# Tuning an antibody Fv against YunG

The target, YunG from Alphaproteobacteria: MMALALNELEGRLKSAWSVETATTWTRDNPALGQCSVTALVVNDLLGGRILKTRVGPNYHFYNLIDDTRIDLTSSQFGGQIAYEDLPASRDDAFGDTTFKQYQALRRALFLETHSAGCCSFPTLG

The starting Fv: VH: QVQLVESGPGLVQPSQSLSITCTVSGFSLDENDVHWVRQSPGKGLEWLGVILNIGTTVYNAAFISRLSITKDNSKSQVFFKMNSLQPNDTAVYYCDRDDLYDDYLDYWGQGTLVTVSA VL: DVLMTQSPLSLPVSLGDQASISCRSSQTLLHNNNYYVLEWYLQKPGQSPKLLIYKASELYYGVPDRFSGSGSGTDFTLKISRVEAEDLGVYYCFQDFTIPLTFGGGTKLEIK

Predicted structure:
Amino acid sequence: MMALALNELEGRLKSAWSVETATTWTRDNPALGQCSVTALVVNDLLGGRILKTRVGPNYHFYNLIDDTRIDLTSSQFGGQIAYEDLPASRDDAFGDTTFKQYQALRRALFLETHSAGCCSFPTLG
Amino acid sequence: QVQLVESGPGLVQPSQSLSITCTVSGFSLDENDVHWVRQSPGKGLEWLGVILNIGTTVYNAAFISRLSITKDNSKSQVFFKMNSLQPNDTAVYYCDRDDLYDDYLDYWGQGTLVTVSA
Amino acid sequence: DVLMTQSPLSLPVSLGDQASISCRSSQTLLHNNNYYVLEWYLQKPGQSPKLLIYKASELYYGVPDRFSGSGSGTDFTLKISRVEAEDLGVYYCFQDFTIPLTFGGGTKLEIK
């Protein structure tokens, strides 16, 4: 159930990411700039905790779910990164995005689930 | 038609808890977010937090230590609880609809006055 | 926190006058180089606030076209071309761009 739900969520996120969820979005790198907004939405949907690590001068946000690191935006990087697995709060992640970008991702995922109608998804009601 | 109605205690003693129920009609709580806003003479309009359609919450950091928002989708009710009230918490408390499609606060309840005795 | 500063605090008018109300935010409200996340509300005496304008310039459903909104960066204006009695009350600007969501202090539109 978790692995299937996570695979479905990853596919939905790739379709939902846009310039509305982060200005750095491109077709060739759709995950670029999406880490904090994605960590928040994944935390909403799957629970667990948010983690962070330093990448250059900035923090990169991702999730910890059932003691497993889940980084659905790692594709934005050209290679592997070092994971410090530092604890982060939802407030920390909101400091790296806007409320409107967060709402944009929530809306995009909600519309995909309702428009697609094909697969169950442990997501928005 | 969309409606929200707040129901609260009116008068609260200092250091006690405030509980307000927001009853909604004309829309579904599993497709809409509900925000809480209060209005006082000293501080004007203050946003307190939101409960999302999926049941998670986002709180104003100034209130997070004493605020809890929950809901029951099947009853069309949202529950607001705030602990440790002081006289400066005297305000009119509102619940507001935020539609996932349009993403703005378009419908407000009539508000309920809560007075914390000095 | 984003500070929302309205001016004037009180705007006395005669019916039929043009009115102009200002709101300034302490940071830009521009969402993704597309639109400004700024709303205007009117609170009539004894009522809850009612949405008038969203995205700085878009009229909410049912709002008369004598209302208009404009602005860019951090400076926003609501205008009423011909004030009617039903327009009297307190006008609030509001941002839901970043947490915490914040309101302006209000501008009271009242008869001279």

The site comprised a largely helical stretch from Arg90 to Leu111, neighbouring Asp44 and Leu45, and a loop from Val19 to Thr23. Antibody residues carry H: (heavy) or L: (light), target residues have no prefix, and numbering is sequential along each chain.

Every effect came from comparing modelled interfaces, so structures and outcomes alike were computed, not measured. Each step applied several mutations to the working design, the best so far, which makes any explanation for a single mutation an inference.

## Around Phe99, Lys100 and Arg106

Step 1 was H:L52F + L:Y35F. H:Leu52 lay against Tyr102 and Arg106, while L:Tyr35 grazed Glu20 and Lys100. The pair was predicted to weaken binding. H:Phe52 additionally reached Phe99, but L:Phe35 had no lasting contact and L:Phe97 lost its backbone hydrogen bond to Lys100. The ring at H:52 may have crowded the site.

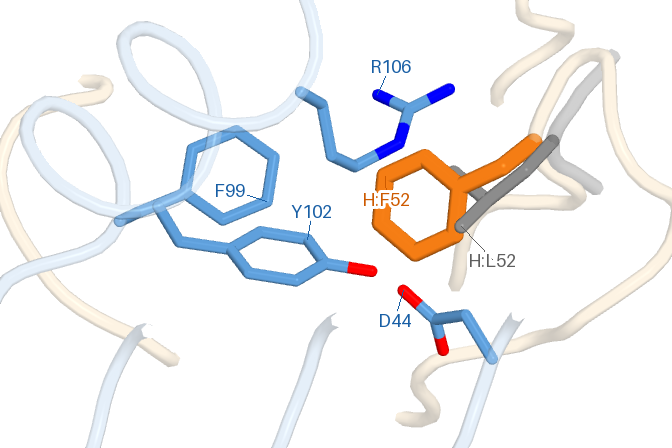
H:L52F near Phe99, Tyr102 and Arg106, with the old side chain gray, the new one orange and target residues blue. Throughout, dashed lines are the polar contacts of just the one model drawn; the text follows the consensus of the predictions, so the two can differ.

Step 2, L:Y35T + L:D96N, replaced the same tyrosine and an aspartate salt-bridged to Lys100. It was predicted to weaken binding. The pose moved, L:Thr35 found no stable partner, and L:Asn96 only brushed Phe99 and Lys100. Removing a charge beside the lysine plausibly contributed.

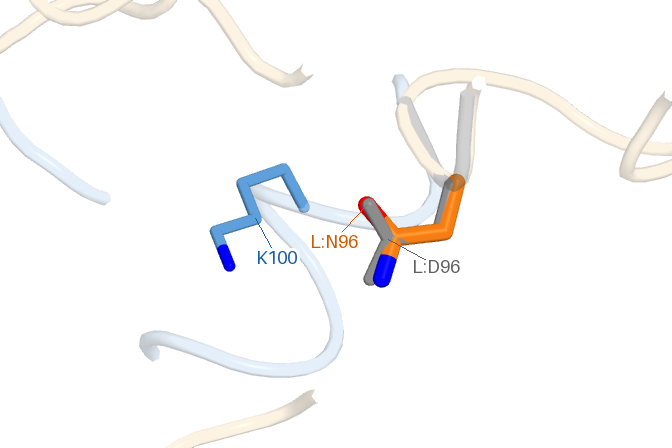
L:D96N beside Lys100.

In step 3, H:T57D + H:D103E, the threonine had skimmed Arg90, while H:Asp103 had salt-bridged Lys100 and Arg107 and hydrogen-bonded Gln103. Predicted binding was essentially unchanged, and the starting design stayed. H:Asp57 remained marginal, and H:Glu103 bridged only Arg107. A new bond from H:Asp98 to Gln103 perhaps offset the losses.

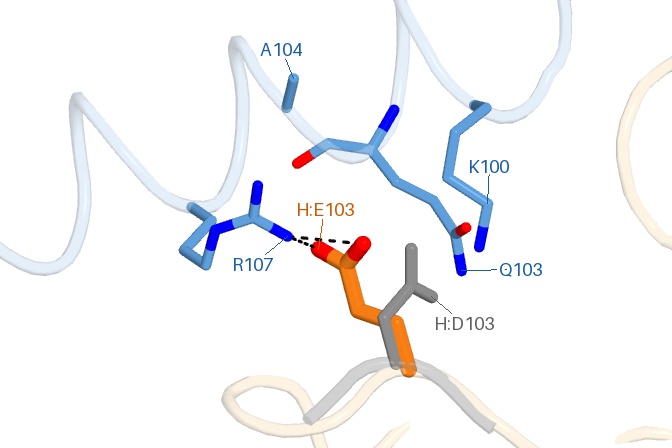
H:D103E with Lys100, Gln103 and Arg107.

Step 4 combined H:N53D + L:V37I + L:I99T. The asparagine had hydrogen-bonded Arg106, the valine had touched Lys100, and the isoleucine had covered Phe94 and Phe99. Binding was predicted to weaken. H:Asp53 gained a salt bridge to Arg106 and L:Ile37 still met Lys100, but L:Thr99 lost Phe94 and H:Asp103 lost its Lys100 bridge. Small, polar threonine probably suited the aromatic patch poorly.

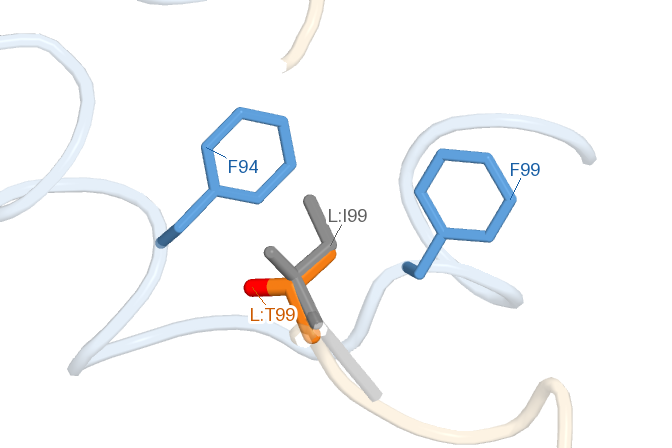
L:I99T beside Phe94 and Phe99.

Step 5, H:I54L + H:D103Y + L:F97H, changed an isoleucine touching Asp44, the doubly bridged aspartate, and a phenylalanine resting on Thr98. Predicted binding stayed about level, so none was kept. H:Leu54 added Leu45, H:Tyr103 traded salt bridges for hydrogen bonds to the backbone of Gln103 and Arg107, and L:His97 lost the backbone bond to Lys100. Gains and losses may have cancelled.

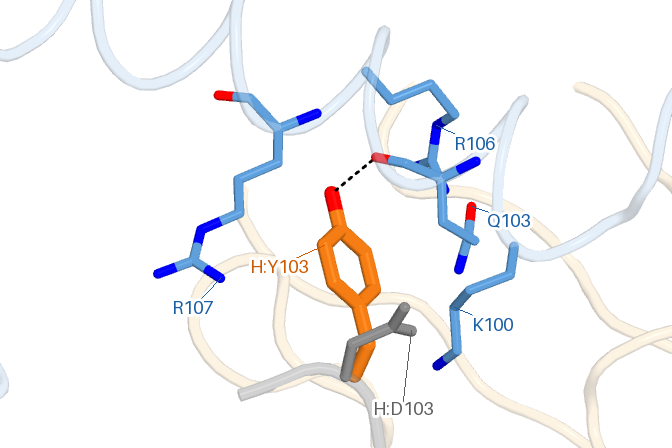
H:D103Y with Lys100, Gln103 and Arg107.

## The Glu20 loop and the helical face

Step 6 was L:N34L + L:I99L. L:Asn34 had scarcely reached Glu20, and L:Ile99 had sat on Phe94 and Phe99. This pair was predicted to strengthen binding and entered the working design. L:Leu34 settled against Val19 and Glu20, while L:Leu99 kept both phenylalanines. L:His31 and L:Tyr35 gained hydrogen bonds to Glu20, the former to its backbone. A better hold on the loop apparently outweighed losing the bridge from H:Asp103 to Arg107.

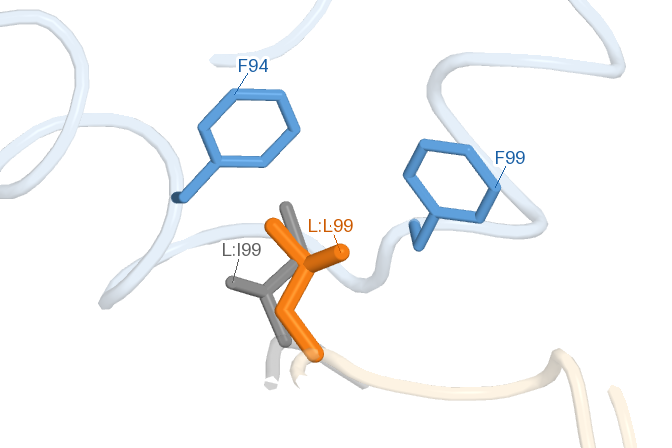
L:I99L beside Phe94 and Phe99.

In step 7, H:L100Y + H:Y101I + L:L34N, both heavy-chain residues had contacted Phe110, H:Tyr101 also Leu111, and L:Leu34 the loop. The combination was predicted to weaken binding. H:Tyr100 bonded to the backbone of Arg106 and Arg107, and L:Asn34 to Glu20, but H:Ile101 missed Leu111 and the leucine's packing on Val19 disappeared. The new polar bonds seemingly did not repay the lost hydrophobic contact.

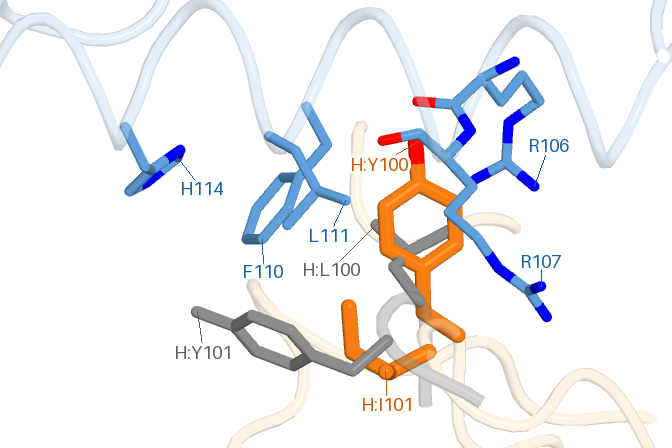
H:L100Y + H:Y101I near Arg106, Arg107, Phe110 and Leu111.

Step 8, H:I54D + L:D96N, altered the isoleucine on Asp44 and an aspartate that by then only grazed Phe99 and Lys100. Weaker binding was predicted. H:Asp54 bridged Arg106 while H:Asp33 lost its own bridge there, and L:Asn96 made little contact. The new carboxylate may simply have competed for the arginine while bringing negative charge near Asp44.

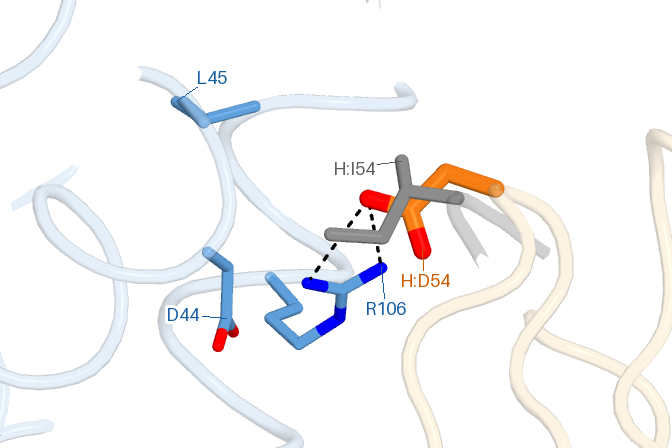
H:I54D with Asp44, Leu45 and Arg106.

Step 9, H:L52R + L:L99R, replaced one leucine lying on Tyr102 and Arg106 and another on Phe94 and Phe99. It was predicted to weaken binding greatly. No reliable pose emerged, so contacts could not explain the result, though burying positive charges against aromatic rings and near Arg106 would likely be costly.

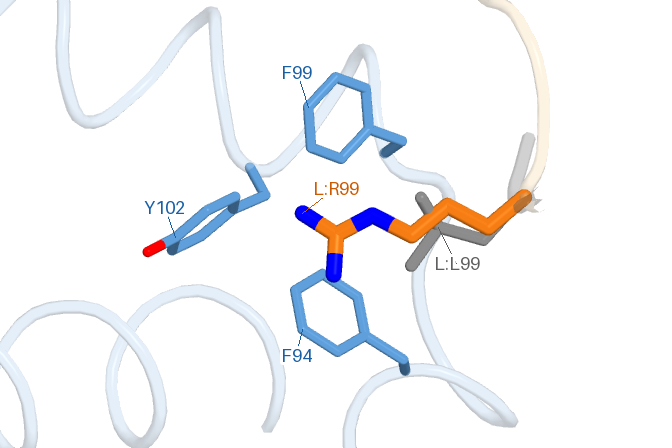
L:L99R, overlaid on the working design's pose, with Phe94, Phe99 and Tyr102.

Step 10 was H:D33F + H:Y101S + L:L101R. The aspartate had bridged Arg106, the tyrosine had covered Phe110 and Leu111, and the leucine had touched Phe99. Binding was predicted to weaken sharply, and the pose was again too uncertain to read. Disturbing a salt bridge and both hydrophobic patches together was perhaps too much.

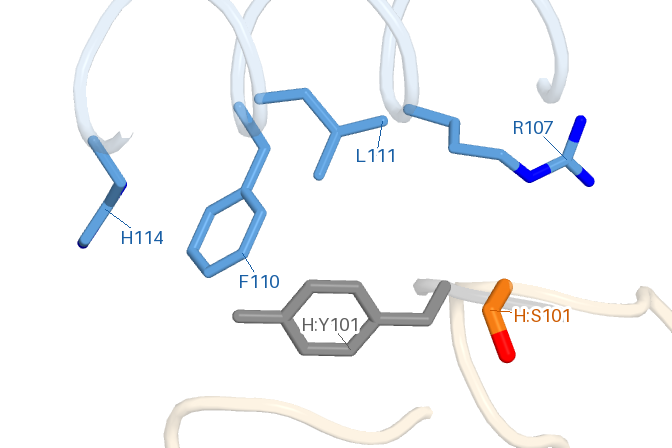
H:Y101S near Arg107, Phe110 and Leu111.

In step 11, L:H31Q + L:Y35W, both original residues had hydrogen-bonded Glu20 and touched Lys100, with the histidine also against Gln101. The mutations were predicted to weaken binding. L:Gln31 retained only Lys100, L:Trp35 met Glu20 without a hydrogen bond, and L:Leu34 came off the loop. These neighbours probably worked as a unit.

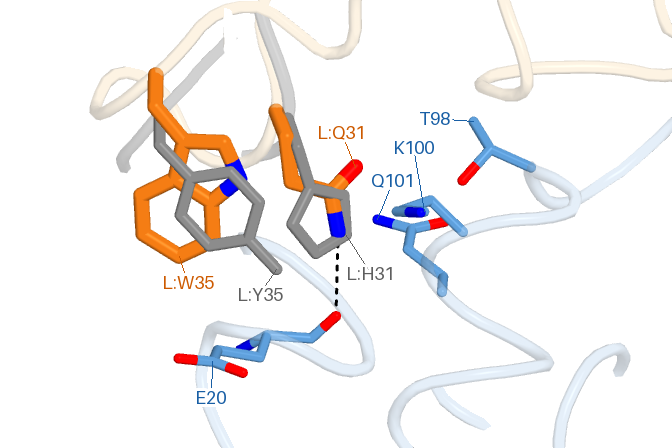
L:H31Q + L:Y35W with Glu20, Lys100 and Gln101.

## CDR-H3 and the surrounding loops

Step 12 combined H:T56I + H:Y101D + L:D96G. H:Tyr101 had covered Phe110 and Leu111, whereas the threonine had only skimmed Asp44 and Arg90, and the aspartate Phe99 and Lys100. The set was predicted to weaken binding. H:Ile56 leaned on Asp44 and L:Gly96 stayed marginal, but H:Asp101 hardly reached Leu111. A short, charged side chain was likely a poor match for that hydrophobic surface.

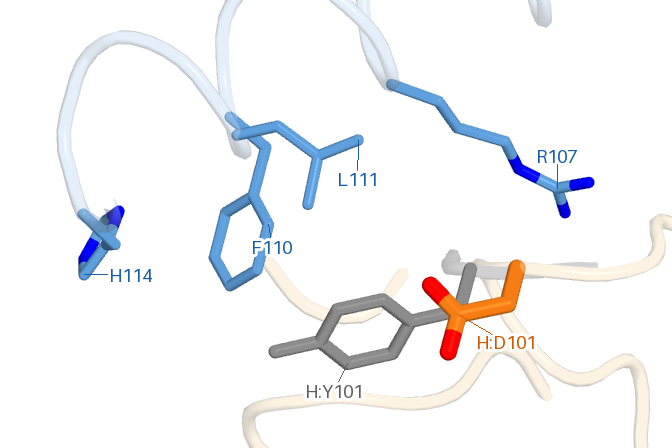
H:Y101D near Phe110 and Leu111.

Step 13, H:L52Y + H:L100Y, exchanged the leucine on Tyr102 and Arg106 and the one on Phe110. Predicted binding weakened. Yet H:Tyr52 added a hydrogen bond to Gln103, and H:Tyr100 one to the Arg106 backbone. The contacts did not explain the decline, although bulky rings might have strained the fit.

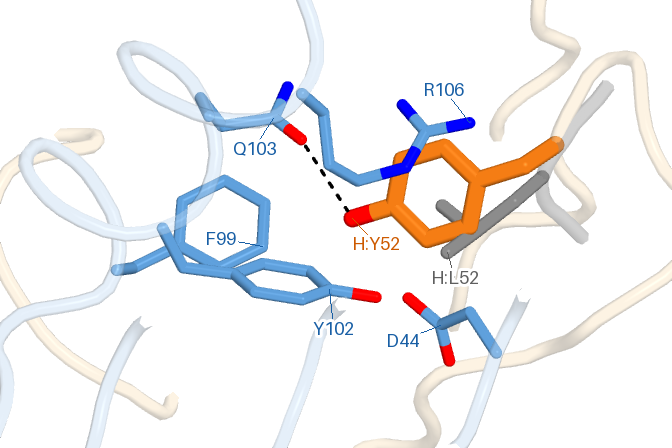
H:L52Y with Tyr102, Gln103 and Arg106.

Step 14 was H:D103G + L:H31Y. The aspartate had held Lys100 and Gln103, and the histidine Glu20, Lys100 and Gln101. This was predicted to weaken binding. L:Tyr31 preserved the histidine's contacts, but H:Gly103 merely brushed Lys100, and L:Tyr35 lost its Glu20 bond. Deleting the H:103 side chain seemed the likelier cause.

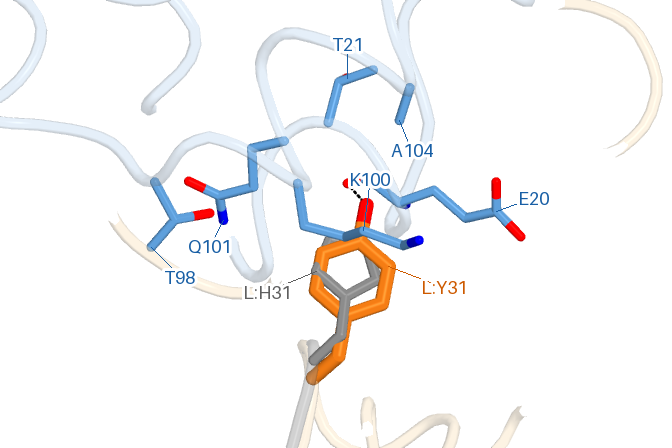
L:H31Y with Glu20, Lys100 and Gln101.

## CDR-H2 and the light-chain loops

Step 15, H:I54L + H:L100I + L:F97L, changed residues resting on Asp44, Phe110 and Thr98, respectively. It was predicted to strengthen binding, and all three were carried forward. H:Leu54 added Leu45, H:Ile100 added Arg106, and L:Leu97 kept Thr98 and the backbone bonds to Phe99 and Lys100. Broader packing probably helped, though H:I54L had brought no net gain with its step 5 partners.

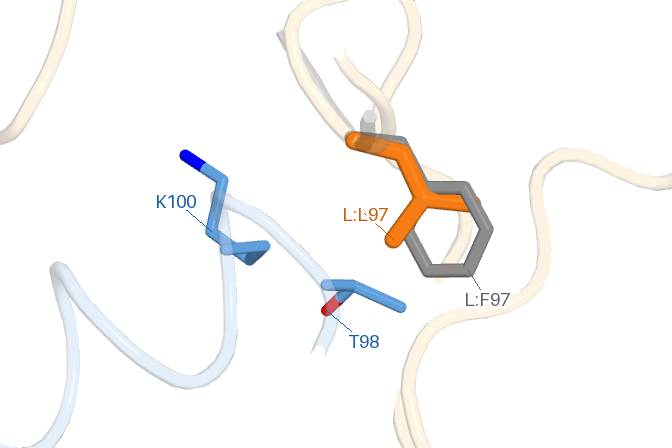
L:F97L beside Thr98 and Lys100.

In step 16, H:L52I + L:N32S + L:L101P, H:Leu52 had touched Tyr102 and Arg106, and L:Leu101 Phe99. The asparagine had bonded to Gln101 and the backbone of Val19 and Glu20. Predicted binding hardly moved, and the working design was retained. H:Ile52 swapped Tyr102 for Asp44, L:Pro101 kept Phe99, and L:Ser32 held only Val19. Why the lost bonds cost so little was unclear.

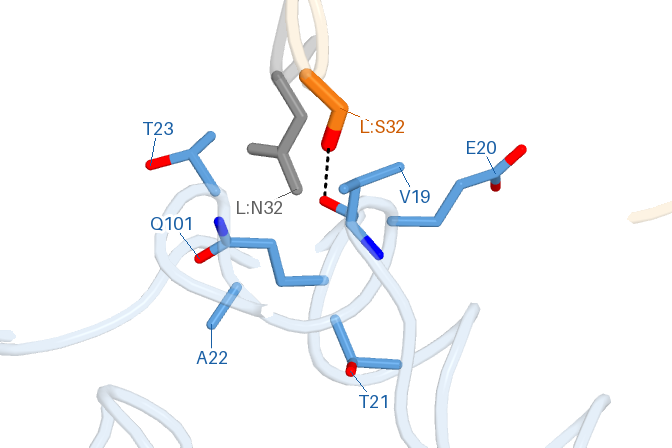
L:N32S with Val19, Glu20, Thr23 and Gln101.

Step 17, H:L52F + L:L34K + L:L97I, replaced the leucines on Tyr102 and Arg106, on Val19 and Glu20, and on Thr98. Together they were predicted to weaken binding. H:Phe52 again reached Phe99, L:Lys34 bridged Glu20 but left Val19, and L:Ile97 lost Thr98 and the backbone bond to Lys100. The new salt bridge apparently could not make up for a poorer fit.

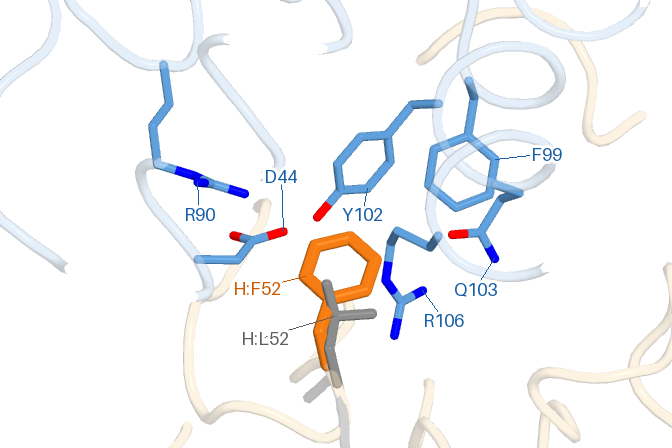
H:L52F with Phe99, Tyr102 and Arg106.

## The whole interface

The best design came from step 15 and carried H:I54L + H:L100I + L:N34L + L:F97L + L:I99L. It was predicted to bind far more strongly than the start, with a confidently modelled interface.

Its sequence: VH: QVQLVESGPGLVQPSQSLSITCTVSGFSLDENDVHWVRQSPGKGLEWLGVILNLGTTVYNAAFISRLSITKDNSKSQVFFKMNSLQPNDTAVYYCDRDDIYDDYLDYWGQGTLVTVSA VL: DVLMTQSPLSLPVSLGDQASISCRSSQTLLHNNLYYVLEWYLQKPGQSPKLLIYKASELYYGVPDRFSGSGSGTDFTLKISRVEAEDLGVYYCFQDLTLPLTFGGGTKLEIK

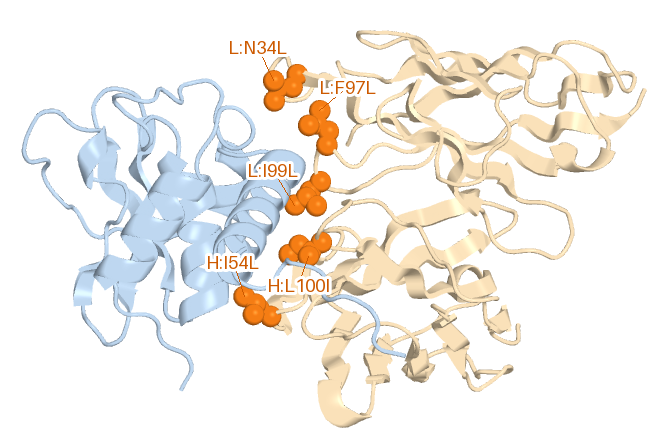
The final complex, with YunG pale blue, the Fv pale orange and the changed side chains as orange spheres.

The predictions favored medium-sized aliphatic side chains across much of this site: leucine at L:34 on Val19, L:97 on Thr98, L:99 on Phe94 and Phe99, and H:54 on Leu45. They also favored leucine or isoleucine at H:52 beside Arg106, isoleucine at H:100 on Phe110, and tyrosine at H:101 spanning Phe110 and Leu111.

Around that packing, they favored keeping H:Asp33 opposite Arg106, L:Asp96 near Lys100, and L:His31 and L:Tyr35 hydrogen-bonded to Glu20. H:103 appeared to need a side chain reaching Gln103, though not necessarily an acidic one.

Combinations fared worse in the predictions when they put aromatic rings at H:52 or H:100, shrank H:Tyr101, or placed polar or charged residues at L:34, L:99 or H:54. An extra hydrogen bond or salt bridge was seldom predicted to be worth the hydrophobic packing given up for it.